The surface this antibody covers is mostly a stretch of beta strands, with short loops at its edges and a mix of polar and hydrophobic side chains. It belongs to a DUF1842 domain-containing protein from Desulfovibrionaceae.

Target: MPKLIYALMCADLIIDKESSSTSFIRTIEHAVVPELPSVLPPVYFASLWDLEGNEEAPFTVSLNLTDPSGQTTLLGIQEVAPATTVLHKMNFQLPGLKVEAEGKHLVSVAIKNGDNWETMAELPIFVFKSEGTA

Starting antibody Fv: VH: QVQLVQSGAEVKKPGASVKVSCKAFGYTFTKSFIHWVRQAPGQGLEWVGWINPKNGHTNYAQKFQGRVTMTRDTSISTAYMELSRLRSDDTAVYYCARLEDPEEGLDIWGQGTMVTVSS VL: DIQMTQSPSSVSASVGDRVTIACRASESITYNLNWYQQRPGKAPQLLIYAGSLRFSGVPSRFSGSGSGTDFTLTINSLQPEDFATYYCQQRYSSRSTFGGGTKLEIK

In silico complex, binder last:
Amino acid sequence: MPKLIYALMCADLIIDKESSSTSFIRTIEHAVVPELPSVLPPVYFASLWDLEGNEEAPFTVSLNLTDPSGQTTLLGIQEVAPATTVLHKMNFQLPGLKVEAEGKHLVSVAIKNGDNWETMAELPIFVFKSEGTA
Amino acid sequence: QVQLVQSGAEVKKPGASVKVSCKAFGYTFTKSFIHWVRQAPGQGLEWVGWINPKNGHTNYAQKFQGRVTMTRDTSISTAYMELSRLRSDDTAVYYCARLEDPEEGLDIWGQGTMVTVSS
Amino acid sequence: DIQMTQSPSSVSASVGDRVTIACRASESITYNLNWYQQRPGKAPQLLIYAGSLRFSGVPSRFSGSGSGTDFTLTINSLQPEDFATYYCQQRYSSRSTFGGGTKLEIK
Repeated sequence: MPKLIYALMCADLIIDKESSSTSFIRTIEHAVVPELPSVLPPVYFASLWDLEGNEEAPFTVSLNLTDPSGQTTLLGIQEVAPATTVLHKMNFQLPGLKVEAEGKHLVSVAIKNGDNWETMAELPIFVFKSEGTA
Repeated sequence: QVQLVQSGAEVKKPGASVKVSCKAFGYTFTKSFIHWVRQAPGQGLEWVGWINPKNGHTNYAQKFQGRVTMTRDTSISTAYMELSRLRSDDTAVYYCARLEDPEEGLDIWGQGTMVTVSS
Repeated sequence: DIQMTQSPSSVSASVGDRVTIACRASESITYNLNWYQQRPGKAPQLLIYAGSLRFSGVPSRFSGSGSGTDFTLTINSLQPEDFATYYCQQRYSSRSTFGGGTKLEIK
């Protein structure tokens, strides 16, 4: 079963063409919005997986947003084909997260293992409504 | 064995209230949402609302706002739906159903509870 | 609320036929669509979730496709036990909604 090595949210990422290394630009743990509902600016979900030699069959990864009430929305879903025996990078480019309430939101990544989904990480994003002045 | 077992059929007069129970077996009750769905005789499925058993949060379909209350008792793994000010068009089978995984739909359904509203 | 429109409302077909049922949302729901089968006198059963993924134990003759607003359920090589009413459901918005249903009858 694949193991998650890291997962994070960031505003941008850069892949170095010569080294193939990834730089993560401005990690995201909270957002301040002027009103609700709101759509956050585009973000990335970046992850690294160790396949541990279990590359014989494809596996499916899902990304979900859970709001403070606990209701979930599917943000993305990707199948990983058995193409590598080492580490696999999986990044989701999200055009924006729709948020409808203040409070703790969770961006969760899960893998499908057989007939079951297994949550591998939950990344909090705290949403605040600004107390702006004119 | 995972299952949802509902209370028995009810016959009510217009203006009364009904409270249907849904007891969960074979899984951790607080890890999954409970949805309520009704079906009038010969008609389609109609979503009533959901409750998150972990924190008690609810969300209701607009047509039921103000008439439906969903609660739970985590000590006995039971969800409840109470519908008040009953009218004849509330006659339906009321189902509870589990939403286990956020990717999926309603995977386990109760057997249904017939609620008949007649004068 | 997001309106879910199913078509046709009913269809007659023979064993072995291929049947396609459509579901349209009034606004984009991305992939947040489920399909259910309800046999007469029974509770509904989950068939397809996330627009296209088969639930555990669902035969491979059932397939789902689509994203955004337009979704289809296809039954290849119809079997006698597939007599049922089929419902789509969106779970994109905080208030879920079902389609009106499609009754599948065998000729």

HC and LC mark the antibody's heavy and light chains, each numbered sequentially. Every mutant is built on and compared with the best design so far, the incumbent. All structures and binding effects here are computed, and would need experiments to confirm them.

## Mutant 1

What happens with HC P102S in CDR-H3 and LC Y49F in the framework?

Prediction: The modelled interaction gets weaker. In the incumbent, the proline rests against target N64 and T72, and the tyrosine hydrogen-bonds to target W117. The mutant cannot be placed reliably, so a looser loop and the missing hydroxyl are only possible causes.

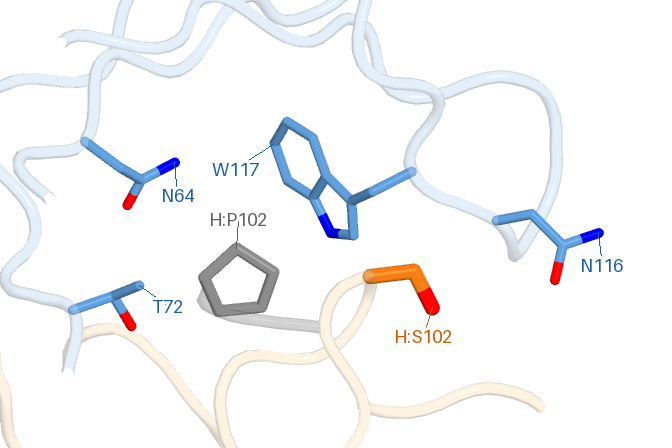
HC P102S, overlaid on the incumbent's pose near target N64, T72, N116 and W117, with the old side chain gray, the new orange and the target blue. Throughout, dashed lines are the polar contacts of just the one model drawn; a bond that most other predictions lack is treated as absent in the text.

## Mutant 2

How do LC R91H and S94I, both in CDR-L3, fare?

Prediction: Predicted affinity decreases sharply. LC R91 hydrogen-bonds to target T72, while LC S94 only grazes target Q71. Histidine may be too short to replace arginine, but the mutant's pose is uncertain and either edit could be responsible.

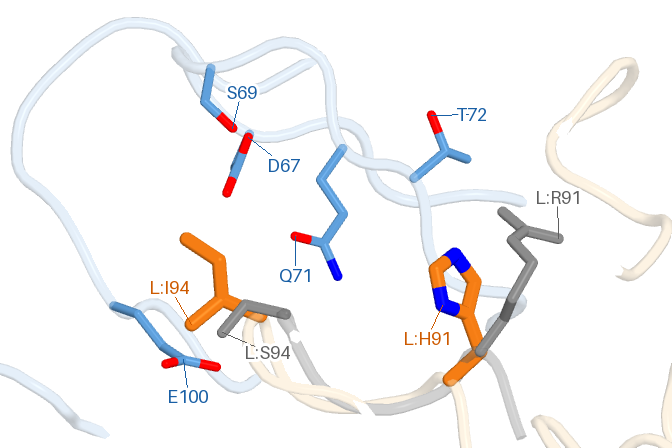
LC R91H and S94I with target D67, S69, Q71, T72 and E100.

## Mutant 3

What does HC E103L do in CDR-H3?

Prediction: The predicted effect is positive, and the edit is carried forward. Glutamate hydrogen-bonds to target S62 and N64 and lies against W117. Leucine gives up those bonds and nestles against N64 and W117, suggesting that this spot suits a nonpolar group better than a charge. Elsewhere, LC Y31 gains contact with target I77, and HC D101 eases off target W117.

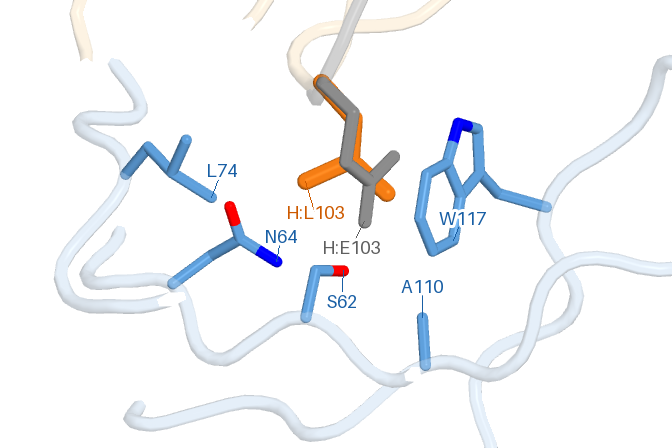
HC E103L with target S62, N64, L74, A110 and W117.

## Mutant 4

What about HC H57Y in CDR-H2 with LC T30L in CDR-L1?

Prediction: Predicted affinity increases, so both edits join the incumbent. The old side chains hardly reach the target. Now tyrosine leans on target P68 and S69, leucine meets target L75, and the LC S94 backbone gains a hydrogen bond to target E100. Added nonpolar contact plausibly helps, though neither edit can claim the gain alone.

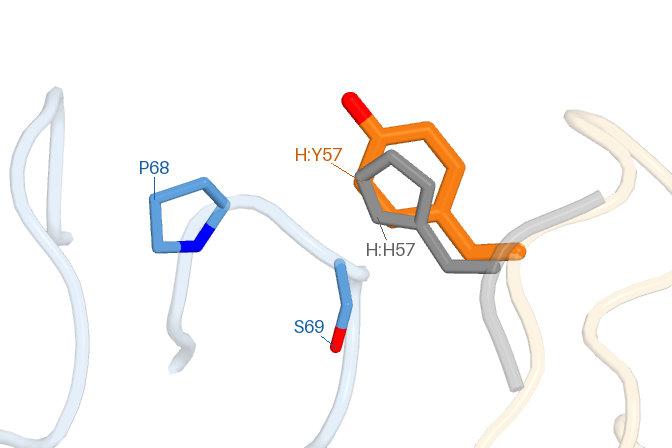
HC H57Y beside target P68 and S69.

## Mutant 5

How does CDR-L2 respond to LC L53D and S56E?

Prediction: The predicted effect is negative. Leucine covers target I77 and W117, whereas aspartate merely brushes I77. Serine hydrogen-bonds to target D115, whereas glutamate finds no lasting partner. LC Y49 also loses its bond to target W117. Negative charges probably sit poorly beside a hydrophobic patch and an aspartate.

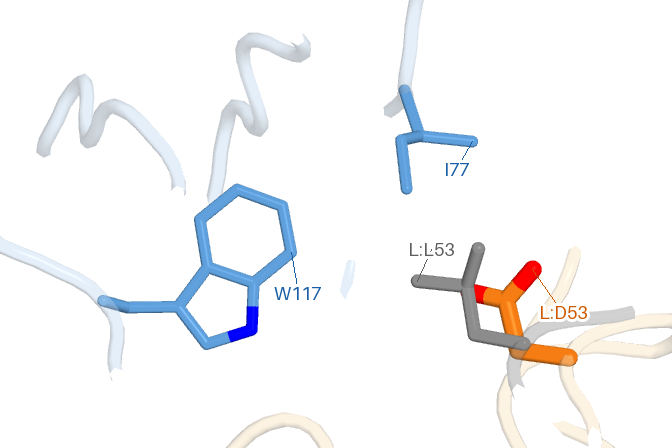
LC L53D with target I77 and W117.

## Mutant 6

What follows from LC Y49M alone?

Prediction: Predicted affinity decreases. Methionine loses the hydrogen bond to target W117 and makes no stable contact. LC L53 and S56 also lose their respective holds on target W117 and D115, and HC L103 shifts from target N64 to L74. The tyrosine seems to help organize its neighbors.

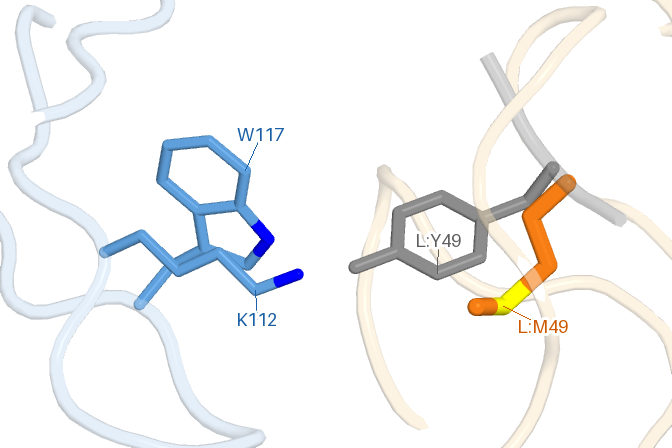
LC Y49M near target K112 and W117.

## Mutant 7

Where do HC Y57K and LC S94L take the design?

Prediction: The modelled interaction weakens. Lysine keeps contact with target S69 but not P68. Leucine touches target Q71 and E100, but the serine's backbone and side-chain hydrogen bonds to E100 are gone. Either loss could account for the decline.

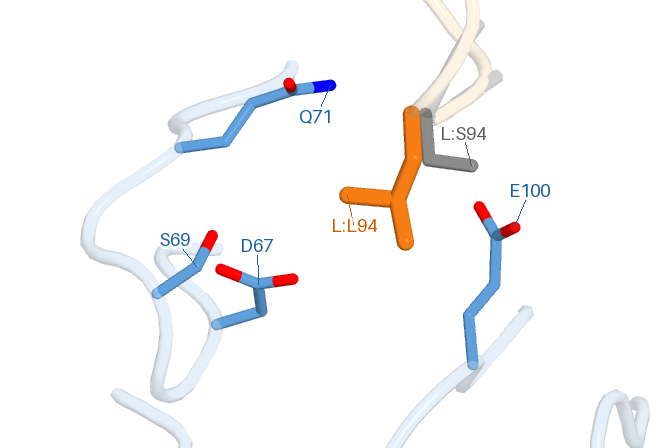
LC S94L with target D67, S69, Q71 and E100.

## Mutant 8

What if HC Y57F is paired with LC Y92K in CDR-L3?

Prediction: This pair has a negative predicted effect. Phenylalanine, like lysine before it, retains target S69 and loses P68. LC position 92 trades contact with target K98 for contact and a backbone hydrogen bond with T73, while the LC S94 backbone lets go of target E100. The edits' contributions cannot be separated.

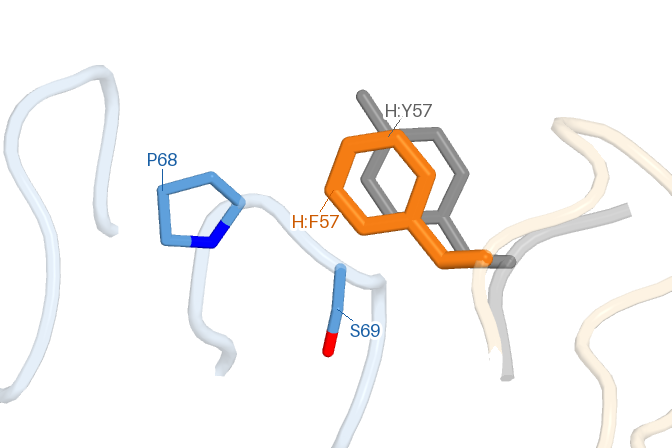
HC Y57F beside target P68 and S69.

## Mutant 9

What comes of HC E104I in CDR-H3 and LC N32F in CDR-L1?

Prediction: The modelled interaction gets much weaker. HC E104 only skims target D115 and W117, but LC N32 sits against target L74 and hydrogen-bonds to its backbone. Phenylalanine cannot form that side-chain bond and may crowd the strand. With two edits and no dependable pose, that remains a guess.

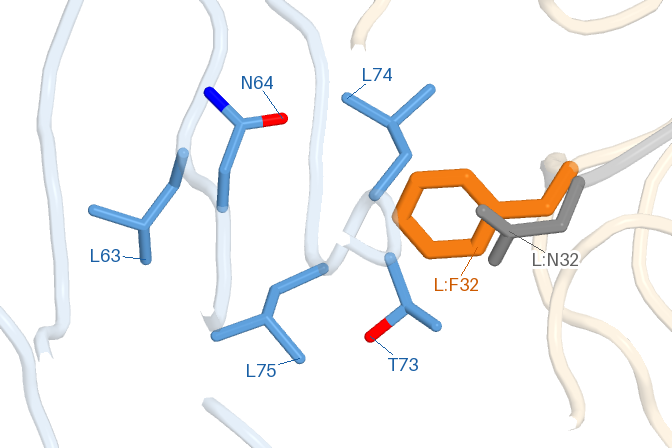
LC N32F, overlaid on the incumbent's pose, with target L63, N64, T73, L74 and L75.

## Mutant 10

How do the CDR-H3 edits HC E100Y and D101Q play out?

Prediction: Predicted affinity is essentially unchanged, and the incumbent stays. Neither residue at HC position 100 engages the target steadily. Where aspartate just grazes target W117, glutamine hydrogen-bonds to target N116 and the backbones of D115 and W117. HC L103 also gains target L74, but LC Y31 loses target G76 and LC L53 loses target I77, so gains and losses may cancel.

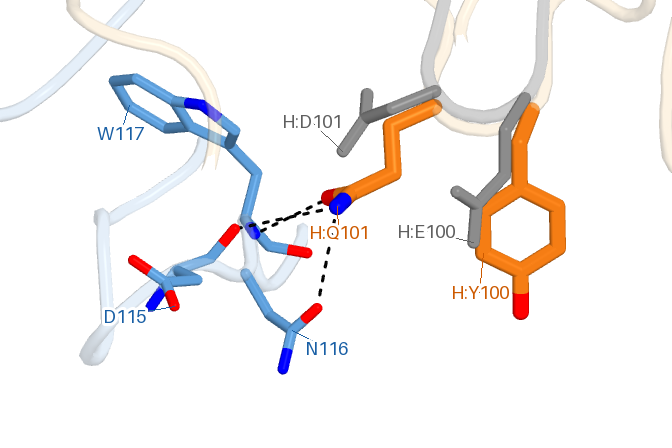
HC E100Y and D101Q with target D115, N116 and W117.

## Mutant 11

What does a larger ring do in LC Y49W?

Prediction: Predicted affinity goes down. Tryptophan touches target W117 without the tyrosine's hydrogen bond. LC L53 comes away from target I77 and W117, and LC S56 loses its bond to target D115, suggesting that the bulk disturbs the local fit.

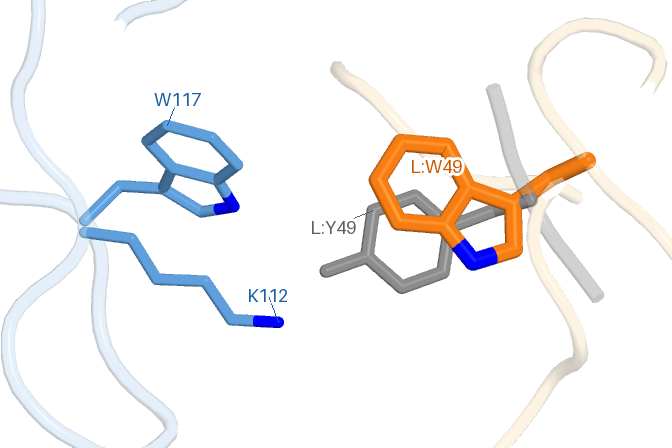
LC Y49W near target K112 and W117.

## Mutant 12

What is the effect of HC D101N with LC S93Y in CDR-L3?

Prediction: The modelled interaction gets much stronger, making this the incumbent. HC position 101 stays at the fringe of target W117. At LC position 93, serine offers just a backbone hydrogen bond to target Q71. Tyrosine keeps it, adds another to T73, settles against L65, T73, K98 and E100, and bonds through its hydroxyl to the K98 backbone. These contacts point toward the tyrosine, although neither edit is tested alone. Nearby, LC Y92 moves from target K98 to T73.

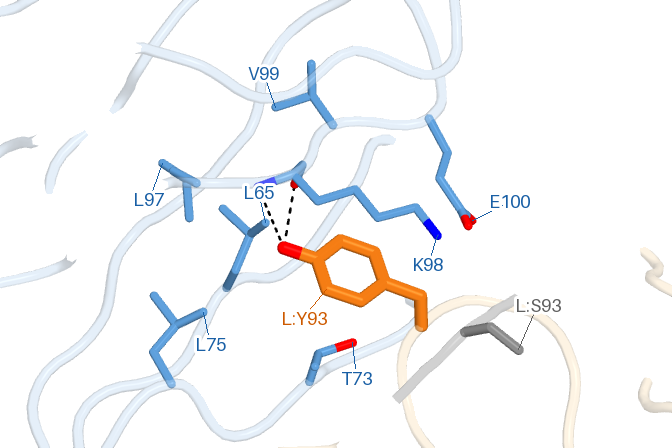
LC S93Y with target L65, T73, L75, L97, K98, V99 and E100.

## Mutant 13

How do LC Y31T in CDR-L1 and LC Y93W compare with the incumbent?

Prediction: Their predicted effect is negative. LC Y31 spans target L74, G76 and I77, while the smaller threonine scarcely reaches L74. Tryptophan preserves much of what LC Y93 does, but loses target E100 and the bond to the K98 backbone. LC L53 also slips off target I77. Both edits may carry a cost.

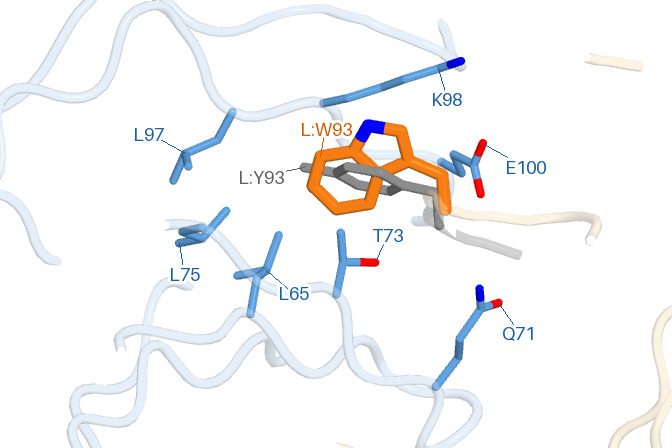
LC Y93W with target L65, Q71, T73, L75, L97, K98 and E100.

## Mutant 14

What happens with LC S56V?

Prediction: The predicted effect is about neutral, and the edit is not kept. Valine still touches target D115 but lacks serine's hydrogen bond, so that bond appears to contribute little.

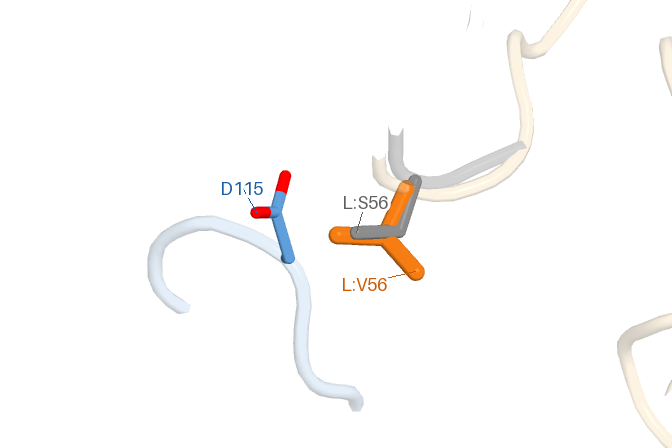
LC S56V beside target D115.

## What this target wants

The best design is mutant 12, which carries HC H57Y, D101N and E103L with LC T30L and S93Y. Its predicted affinity is far above that of the start.

Final sequence: VH: QVQLVQSGAEVKKPGASVKVSCKAFGYTFTKSFIHWVRQAPGQGLEWVGWINPKNGYTNYAQKFQGRVTMTRDTSISTAYMELSRLRSDDTAVYYCARLENPLEGLDIWGQGTMVTVSS VL: DIQMTQSPSSVSASVGDRVTIACRASESILYNLNWYQQRPGKAPQLLIYAGSLRFSGVPSRFSGSGSGTDFTLTINSLQPEDFATYYCQQRYYSRSTFGGGTKLEIK

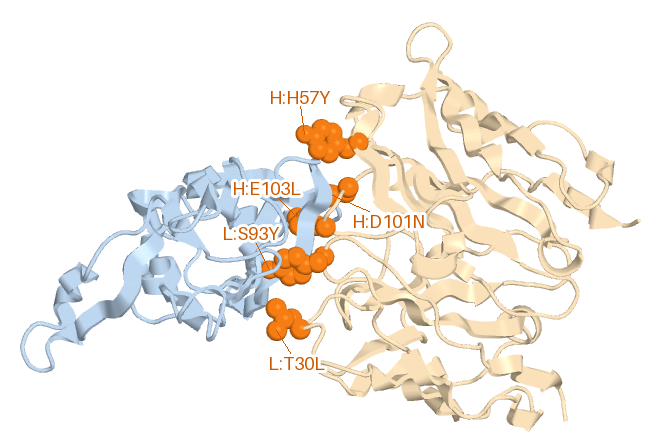
The final complex, with the target pale blue, the antibody pale orange and side chains that differ from the start as orange spheres.

The predictions favor hydrophobic and aromatic side chains along the target's strands. The cleanest evidence is for leucine at HC 103, against target N64 and W117. The largest gain comes with a pair that includes LC Y93, whose ring lies against target L65 and T73 while its hydroxyl reaches the K98 backbone. Paired edits also support HC Y57 by target S69, and LC L30, Y31 and L53 along target L74 to I77.

They also favor keeping certain hydrogen bonds. At LC 49, tyrosine bonded to target W117 outperforms methionine and tryptophan. LC N32, R91 and S94 look worth preserving, as does HC P102, though each is changed only alongside another edit.

LC 56 tolerates valine, and HC 100 and 101 have some latitude. The models argue against acidic pairs in CDR-L2, and against replacing LC N32 or S94 with bulky nonpolar residues that cannot make their side-chain hydrogen bonds.